A binder for this site on Ferredoxin-2 faces a mixed chemical problem: a patch of valine, proline, isoleucine and cysteine lies among acidic side chains and exposed backbone. Covering the nonpolar part means displacing water from polar neighbours, which then need new partners.

The target sequence: MTYVVTDNCIACKYTDCVEVCPVDCFYEGENTLVIHPDECIDCGVCEPECPADAIRPDTEPGMEDWVEFNRTYASQWPVITIKKDPMPDHKKYDGETGKREKYFSPNPGTGD

The starting design, a 64-residue minibinder: QSRKERLREEIKRDREYIELFKKGEYDAEKKGYKTEKLKNPRRRAIIVRAFKKMIAKLEKELAQ

All structures and outcomes here are computed, by predicting each complex and assessing its interface; none is measured.

At the start, the binder's third helix lies across target V20, P22 and V45, its first helix meets target I41 and D42, and a loop reaches toward target D24. Each mutant is made from the baseline, the best design so far, and compared with it.

The R13K/L38I mutant's predicted affinity is far lower than the baseline's. Binder R13 hydrogen-bonds to the backbone of target D42, whereas lysine finds no steady contact, perhaps because it is shorter and has fewer donors. Binder residue 38 only grazes target P22 either way. Binder K37 and R43 also lose their bonds to the target T81 backbone.

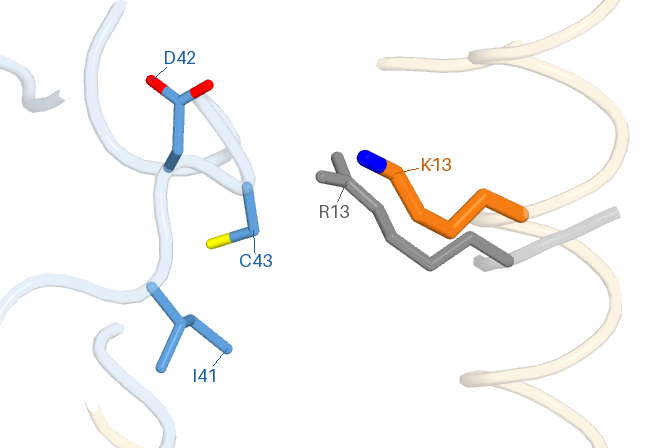
R13K beside target I41, D42 and C43, with the old side chain gray, the new one orange and target residues blue. Only one of the repeated predictions is pictured each time, with dashes for its possible hydrogen bonds; the text goes by what most predictions agree on, which may be fewer bonds.

For Y33F/A50W, predicted binding is much weaker. Binder F33 keeps the tyrosine's packing against target V23, E39 and I41. On the third helix, W50 retains target V20 but trades V45 for E49, and binder I46 and R43 lose contacts. The indole may be too bulky there, though the two edits are not separated.

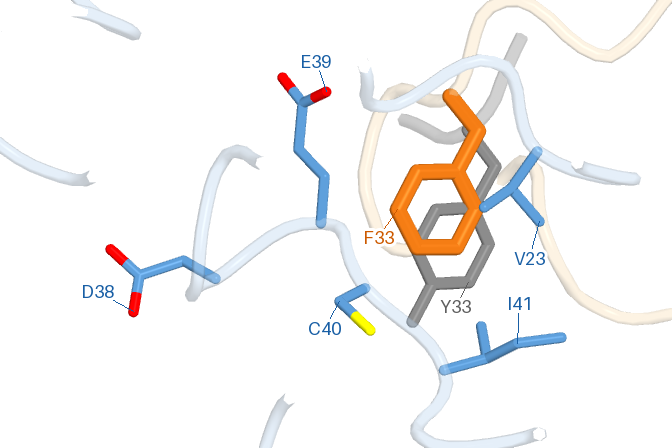
Y33F near target V23, E39 and I41.

Versus the baseline, K37Q/F51Y is predicted to bind worse. Binder K37 forms a salt bridge with target D24 and hydrogen-bonds to the backbone of target V18, C21 and T81. Neutral glutamine merely rests against D24, a plausible cost even though binder R43 takes up the salt bridge. Binder Y51 keeps the phenylalanine's contacts with target P22, C43 and V45.

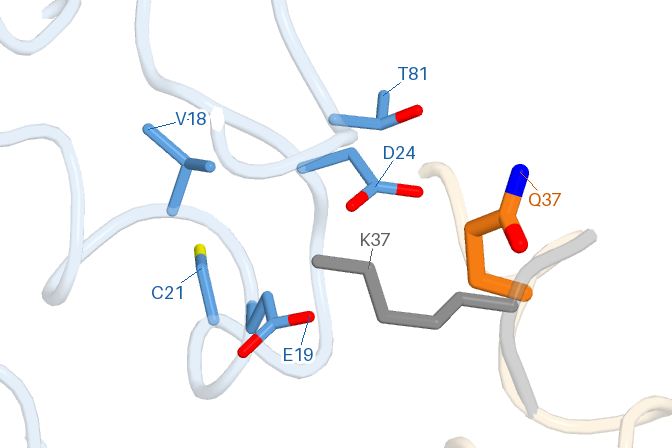
K37Q with target V18, E19, C21, D24 and T81.

With D14N/K30I, affinity is expected to increase, and this mutant becomes the baseline. Neither original residue has a steady target contact. Binder N14 now lies against target C43 and hydrogen-bonds to its backbone, while I30 brushes target V23 and I41. Swapping a carboxylate for an amide supplies a donor and removes negative charge near an acidic surface, which may explain the gain.

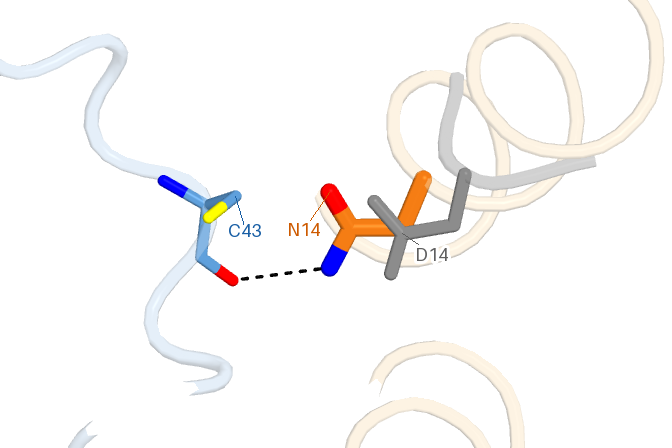
D14N beside target C43.

The modelled interface of Y17W/K34R is likely better than the baseline's, so both edits carry forward. Binder W17 covers target I41, as tyrosine does, with a larger ring. In the loop, R34 preserves the lysine's hydrogen bonds to target Y27 and the D24 backbone and its salt bridge with E39, while its packing shifts from V23 to V79. Such similar contacts do not clearly explain the improvement.

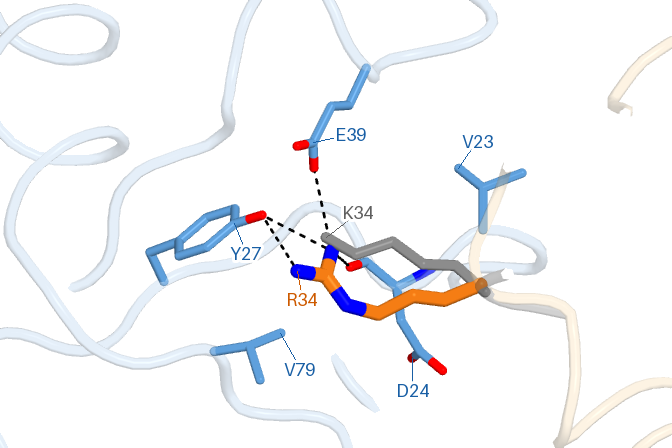
K34R among target V23, D24, Y27, E39 and V79.

The R34H/K37H/K53W/K57R mutant's computed affinity is far lower. Three salt bridges disappear: binder 34 with target E39, binder 37 with target D24, and binder 53 with target E49. The histidines still make hydrogen bonds and W53 touches target P48, but these apparently cannot replace charge pairing. R57, like the lysine, stays at the margin.

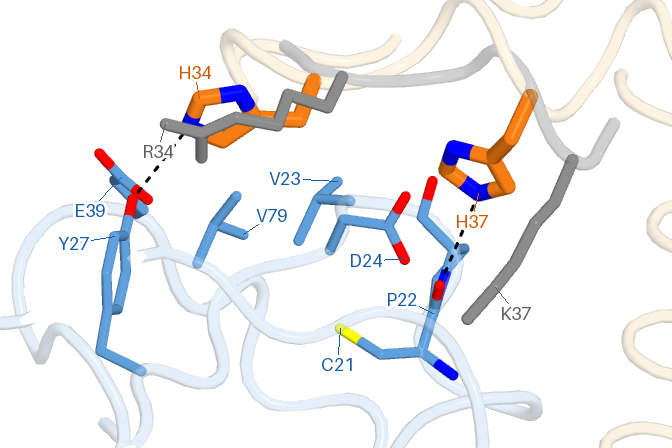
K37H and R34H with target P22, D24, Y27 and E39.

For I18V/Y26F/T35S/I47V, predicted binding is stronger, and all four edits enter the baseline. Binder F26 settles against target P22, V23 and I41, where the tyrosine has no steady contact; dropping the hydroxyl may suit this nonpolar patch. Binder S35 moves in against target V23 and hydrogen-bonds to D24, whereas threonine only skims P22. Binder V47 keeps the isoleucine's contacts with target V20 and P22, and binder residue 18 stays uninvolved. No single edit can take the credit.

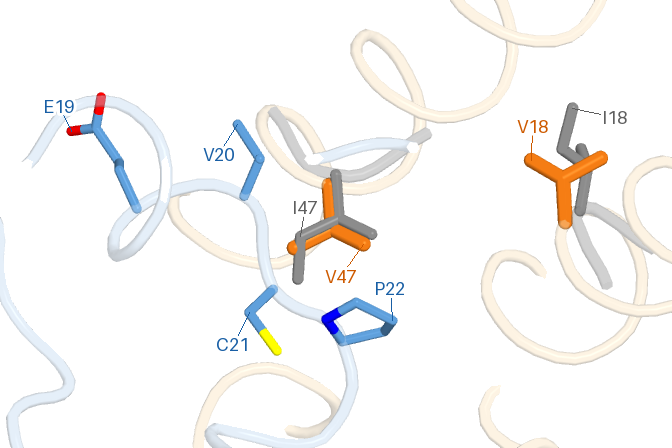
I47V and I18V, shown with target E19, V20, C21 and P22.

Versus the new baseline, R43M/K57L is predicted to bind far worse. No reliable docked arrangement emerges, so its contacts cannot be read. Methionine cannot reproduce the bond from binder R43's side chain to the target T81 backbone, while binder K57 has only marginal contacts to lose. Removing two positive charges may also matter against an acidic target.

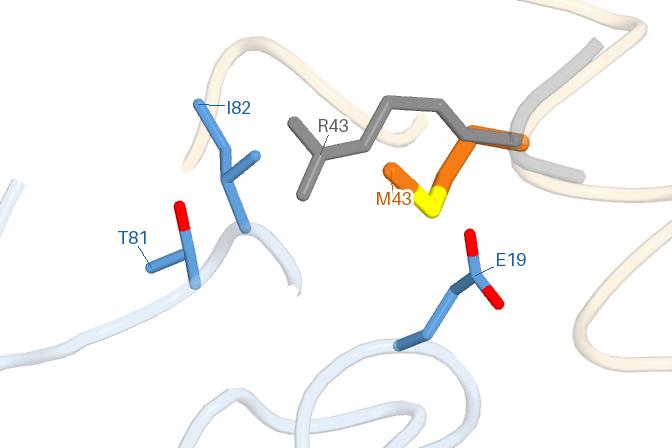
R43M near target E19, T81 and I82, with the mutant laid onto the baseline's pose.

With R34F/R43M, affinity is expected to fall sharply. Binder F34 lies against target P22 and V23, abandoning the arginine's bonds to D24, Y27 and E39. Binder M43 loses target T81 and only grazes E19. Binder F26 also leaves its patch, so the new nonpolar contact appears to come at the expense of an existing one.

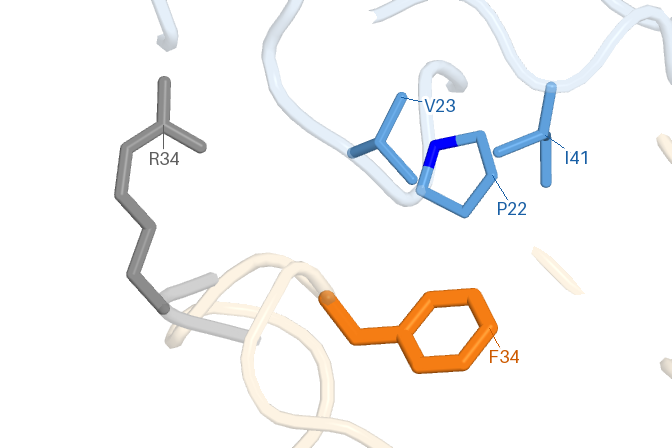
R34F near target P22, V23 and I41, with the old binder laid onto the new pose.

The modelled interface of V47Y/K57F is likely much worse than the baseline's. Binder Y47 still meets target V20 and P22, and F57 gains contact with target E47 and P48. However, binder F26 loses target P22 and V23, and binder Y33 loses its bond to the P22 backbone. A large ring at 47 may crowd this region.

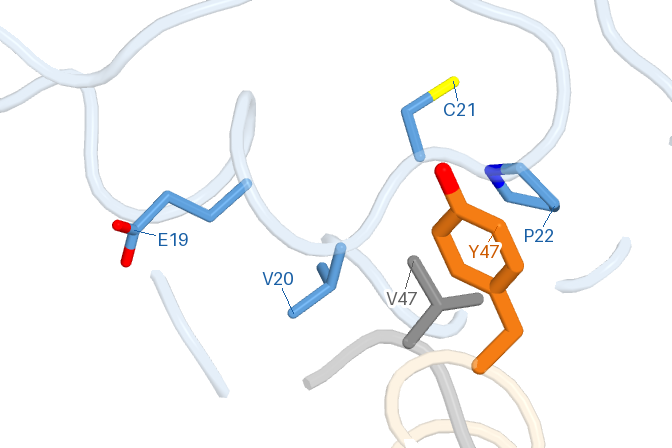
V47Y beside target E19, V20, C21 and P22.

The W17F/F26L/R34H/S35L mutant's predicted affinity is far lower. Binder F17 keeps target I41 but loses the tryptophan's contact with C43, and L26 has no steady contact at all. H34 and L35 give up the loop's bonds from those positions to target D24, Y27 and E39. Nonpolar coverage and polar anchoring shrink together, so the cost cannot be apportioned.

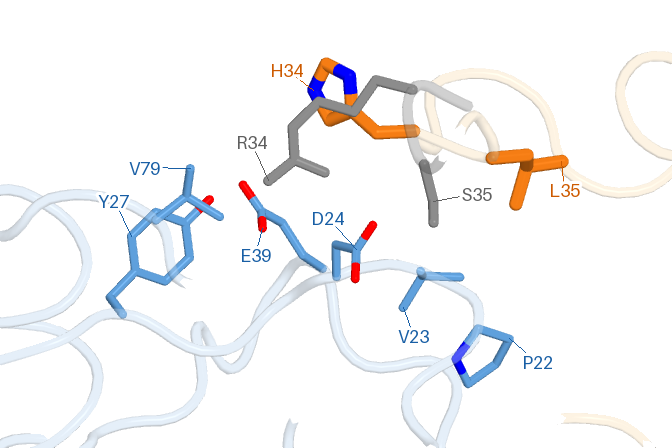
R34H and S35L with target V23, D24, Y27 and E39.

For F21Y/F26K/Y33L/A50Q, computed binding is much weaker. Binder Y21 adds a hydrogen bond to the target P22 backbone, and Q50 adds one to target E49. Against that, K26 loses the phenylalanine's packing, L33 keeps target V23 but loses the tyrosine's bond to P22, and the first helix sheds contacts with target D42 and C43. The new bonds apparently do not repay these losses.

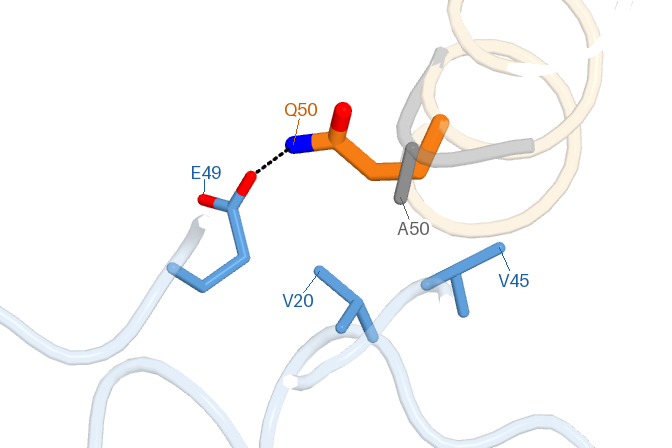
A50Q with target V20, V45 and E49.

Versus the baseline, R34K/E36T is predicted to bind about equally well, and it is not adopted. Binder K34 makes the same bonds as arginine to target D24, Y27 and E39, while binder residue 36 remains at the fringe of D24. Either long, positive side chain seems to serve at 34, hinting that Y17W contributes to the earlier Y17W/K34R gain.

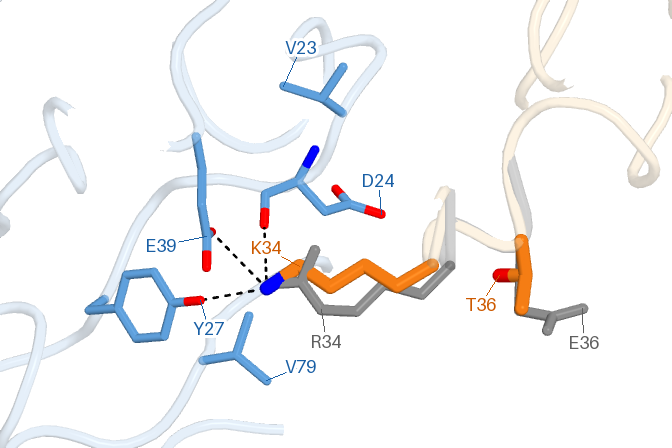
R34K and E36T with target V23, D24, Y27 and E39.

With R13N/N14V/W17L/R34T, affinity is expected to drop steeply. The prediction yields no trustworthy placement for the binder. The edits replace the first helix's contacts with target I41, D42 and C43 as well as the loop's salt bridge partner for target E39, plausibly weakening two anchors at once.

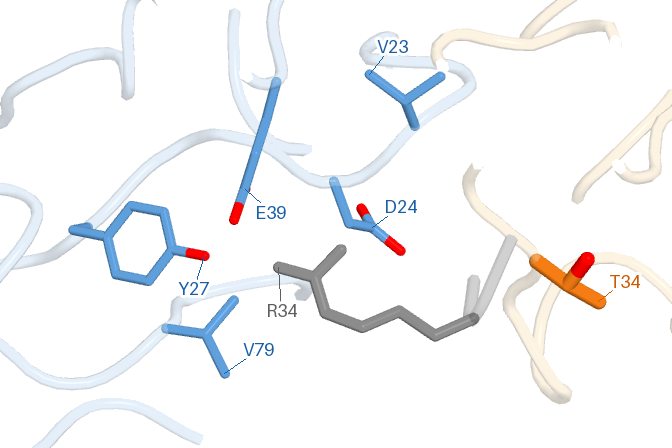
R34T near target D24, Y27 and E39, with the mutant laid onto the baseline's pose.

The modelled interface of F21L/F26W/R34M/M54R is likely worse than the baseline's. Binder L21 and W26 lose the phenylalanines' steady contacts around target P22, and M34 loses the arginine's polar bonds. Binder R54 keeps the methionine's packing on target G44 and V45, gives up P48, and gains a hydrogen bond to Y3 and a salt bridge with E47. These may soften the loss, but the edit is not tested alone.

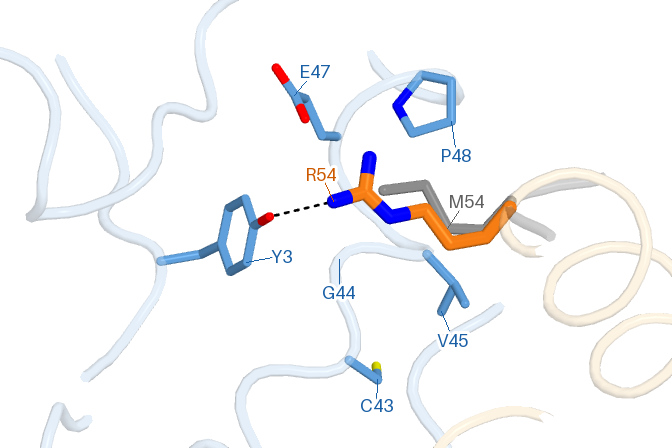
M54R with target Y3, G44, V45, E47 and P48.

The N14D/V47I mutant's predicted affinity is far lower. Both edits restore starting residues. Binder I47 meets target V20 and P22 just as valine does, but D14 loses the bond to the target C43 backbone. Nearby, binder R13 releases target D42 and W17 leaves target C43. The pattern points to the carboxylate unsettling the first helix's contacts, consistent with the D14N/K30I result.

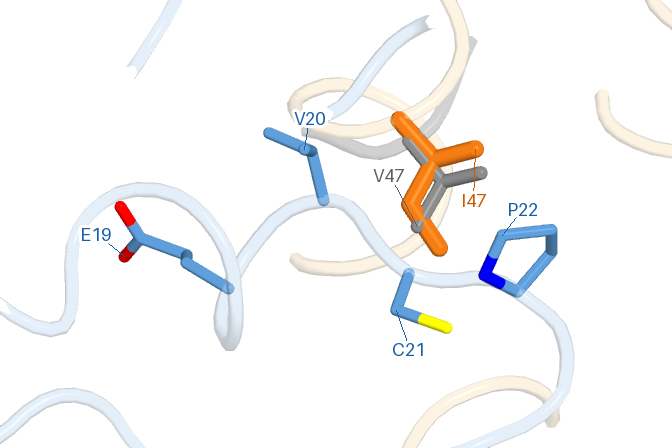
V47I beside target E19, V20, C21 and P22.

The best design overall is therefore the baseline carrying D14N/Y17W/I18V/Y26F/K30I/K34R/T35S/I47V. It is predicted to bind far better than the start, with a confidently modelled interface.

Its sequence: QSRKERLREEIKRNREWVELFKKGEFDAEIKGYRSEKLKNPRRRAIVVRAFKKMIAKLEKELAQ

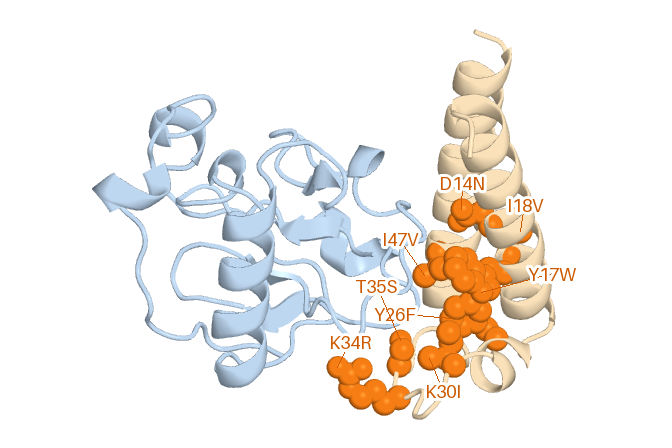
The final complex, with the target pale blue, the binder pale orange and side chains that differ from the start as orange spheres.

For this target, the predictions favor a fitted nonpolar centre surrounded by positive charges and hydrogen-bond donors. Because every mutant combines edits, preferences at individual positions remain inferences. In the centre, binder F21, F26, I30 and Y33 cover target P22 and V23, and W17 covers target I41 and C43. The third helix presents small side chains at 47 and 50 to target V20, with F51 and M54 over target V45.

Around that centre, the favored binder residues are arginine at 13 for target D42, asparagine at 14 for the C43 backbone, and arginine or lysine at 34 for Y27, E39 and the D24 backbone. Binder S35 and K37 engage target D24, R43 reaches the target T81 backbone, and K53 pairs with target E49.

The predictions argue against an acid at binder position 14, neutral replacements for the positive anchors, large rings at 47 or 50, and leucine, lysine or tryptophan in place of F26. They also discourage accepting a new contact when it comes with the loss of established ones.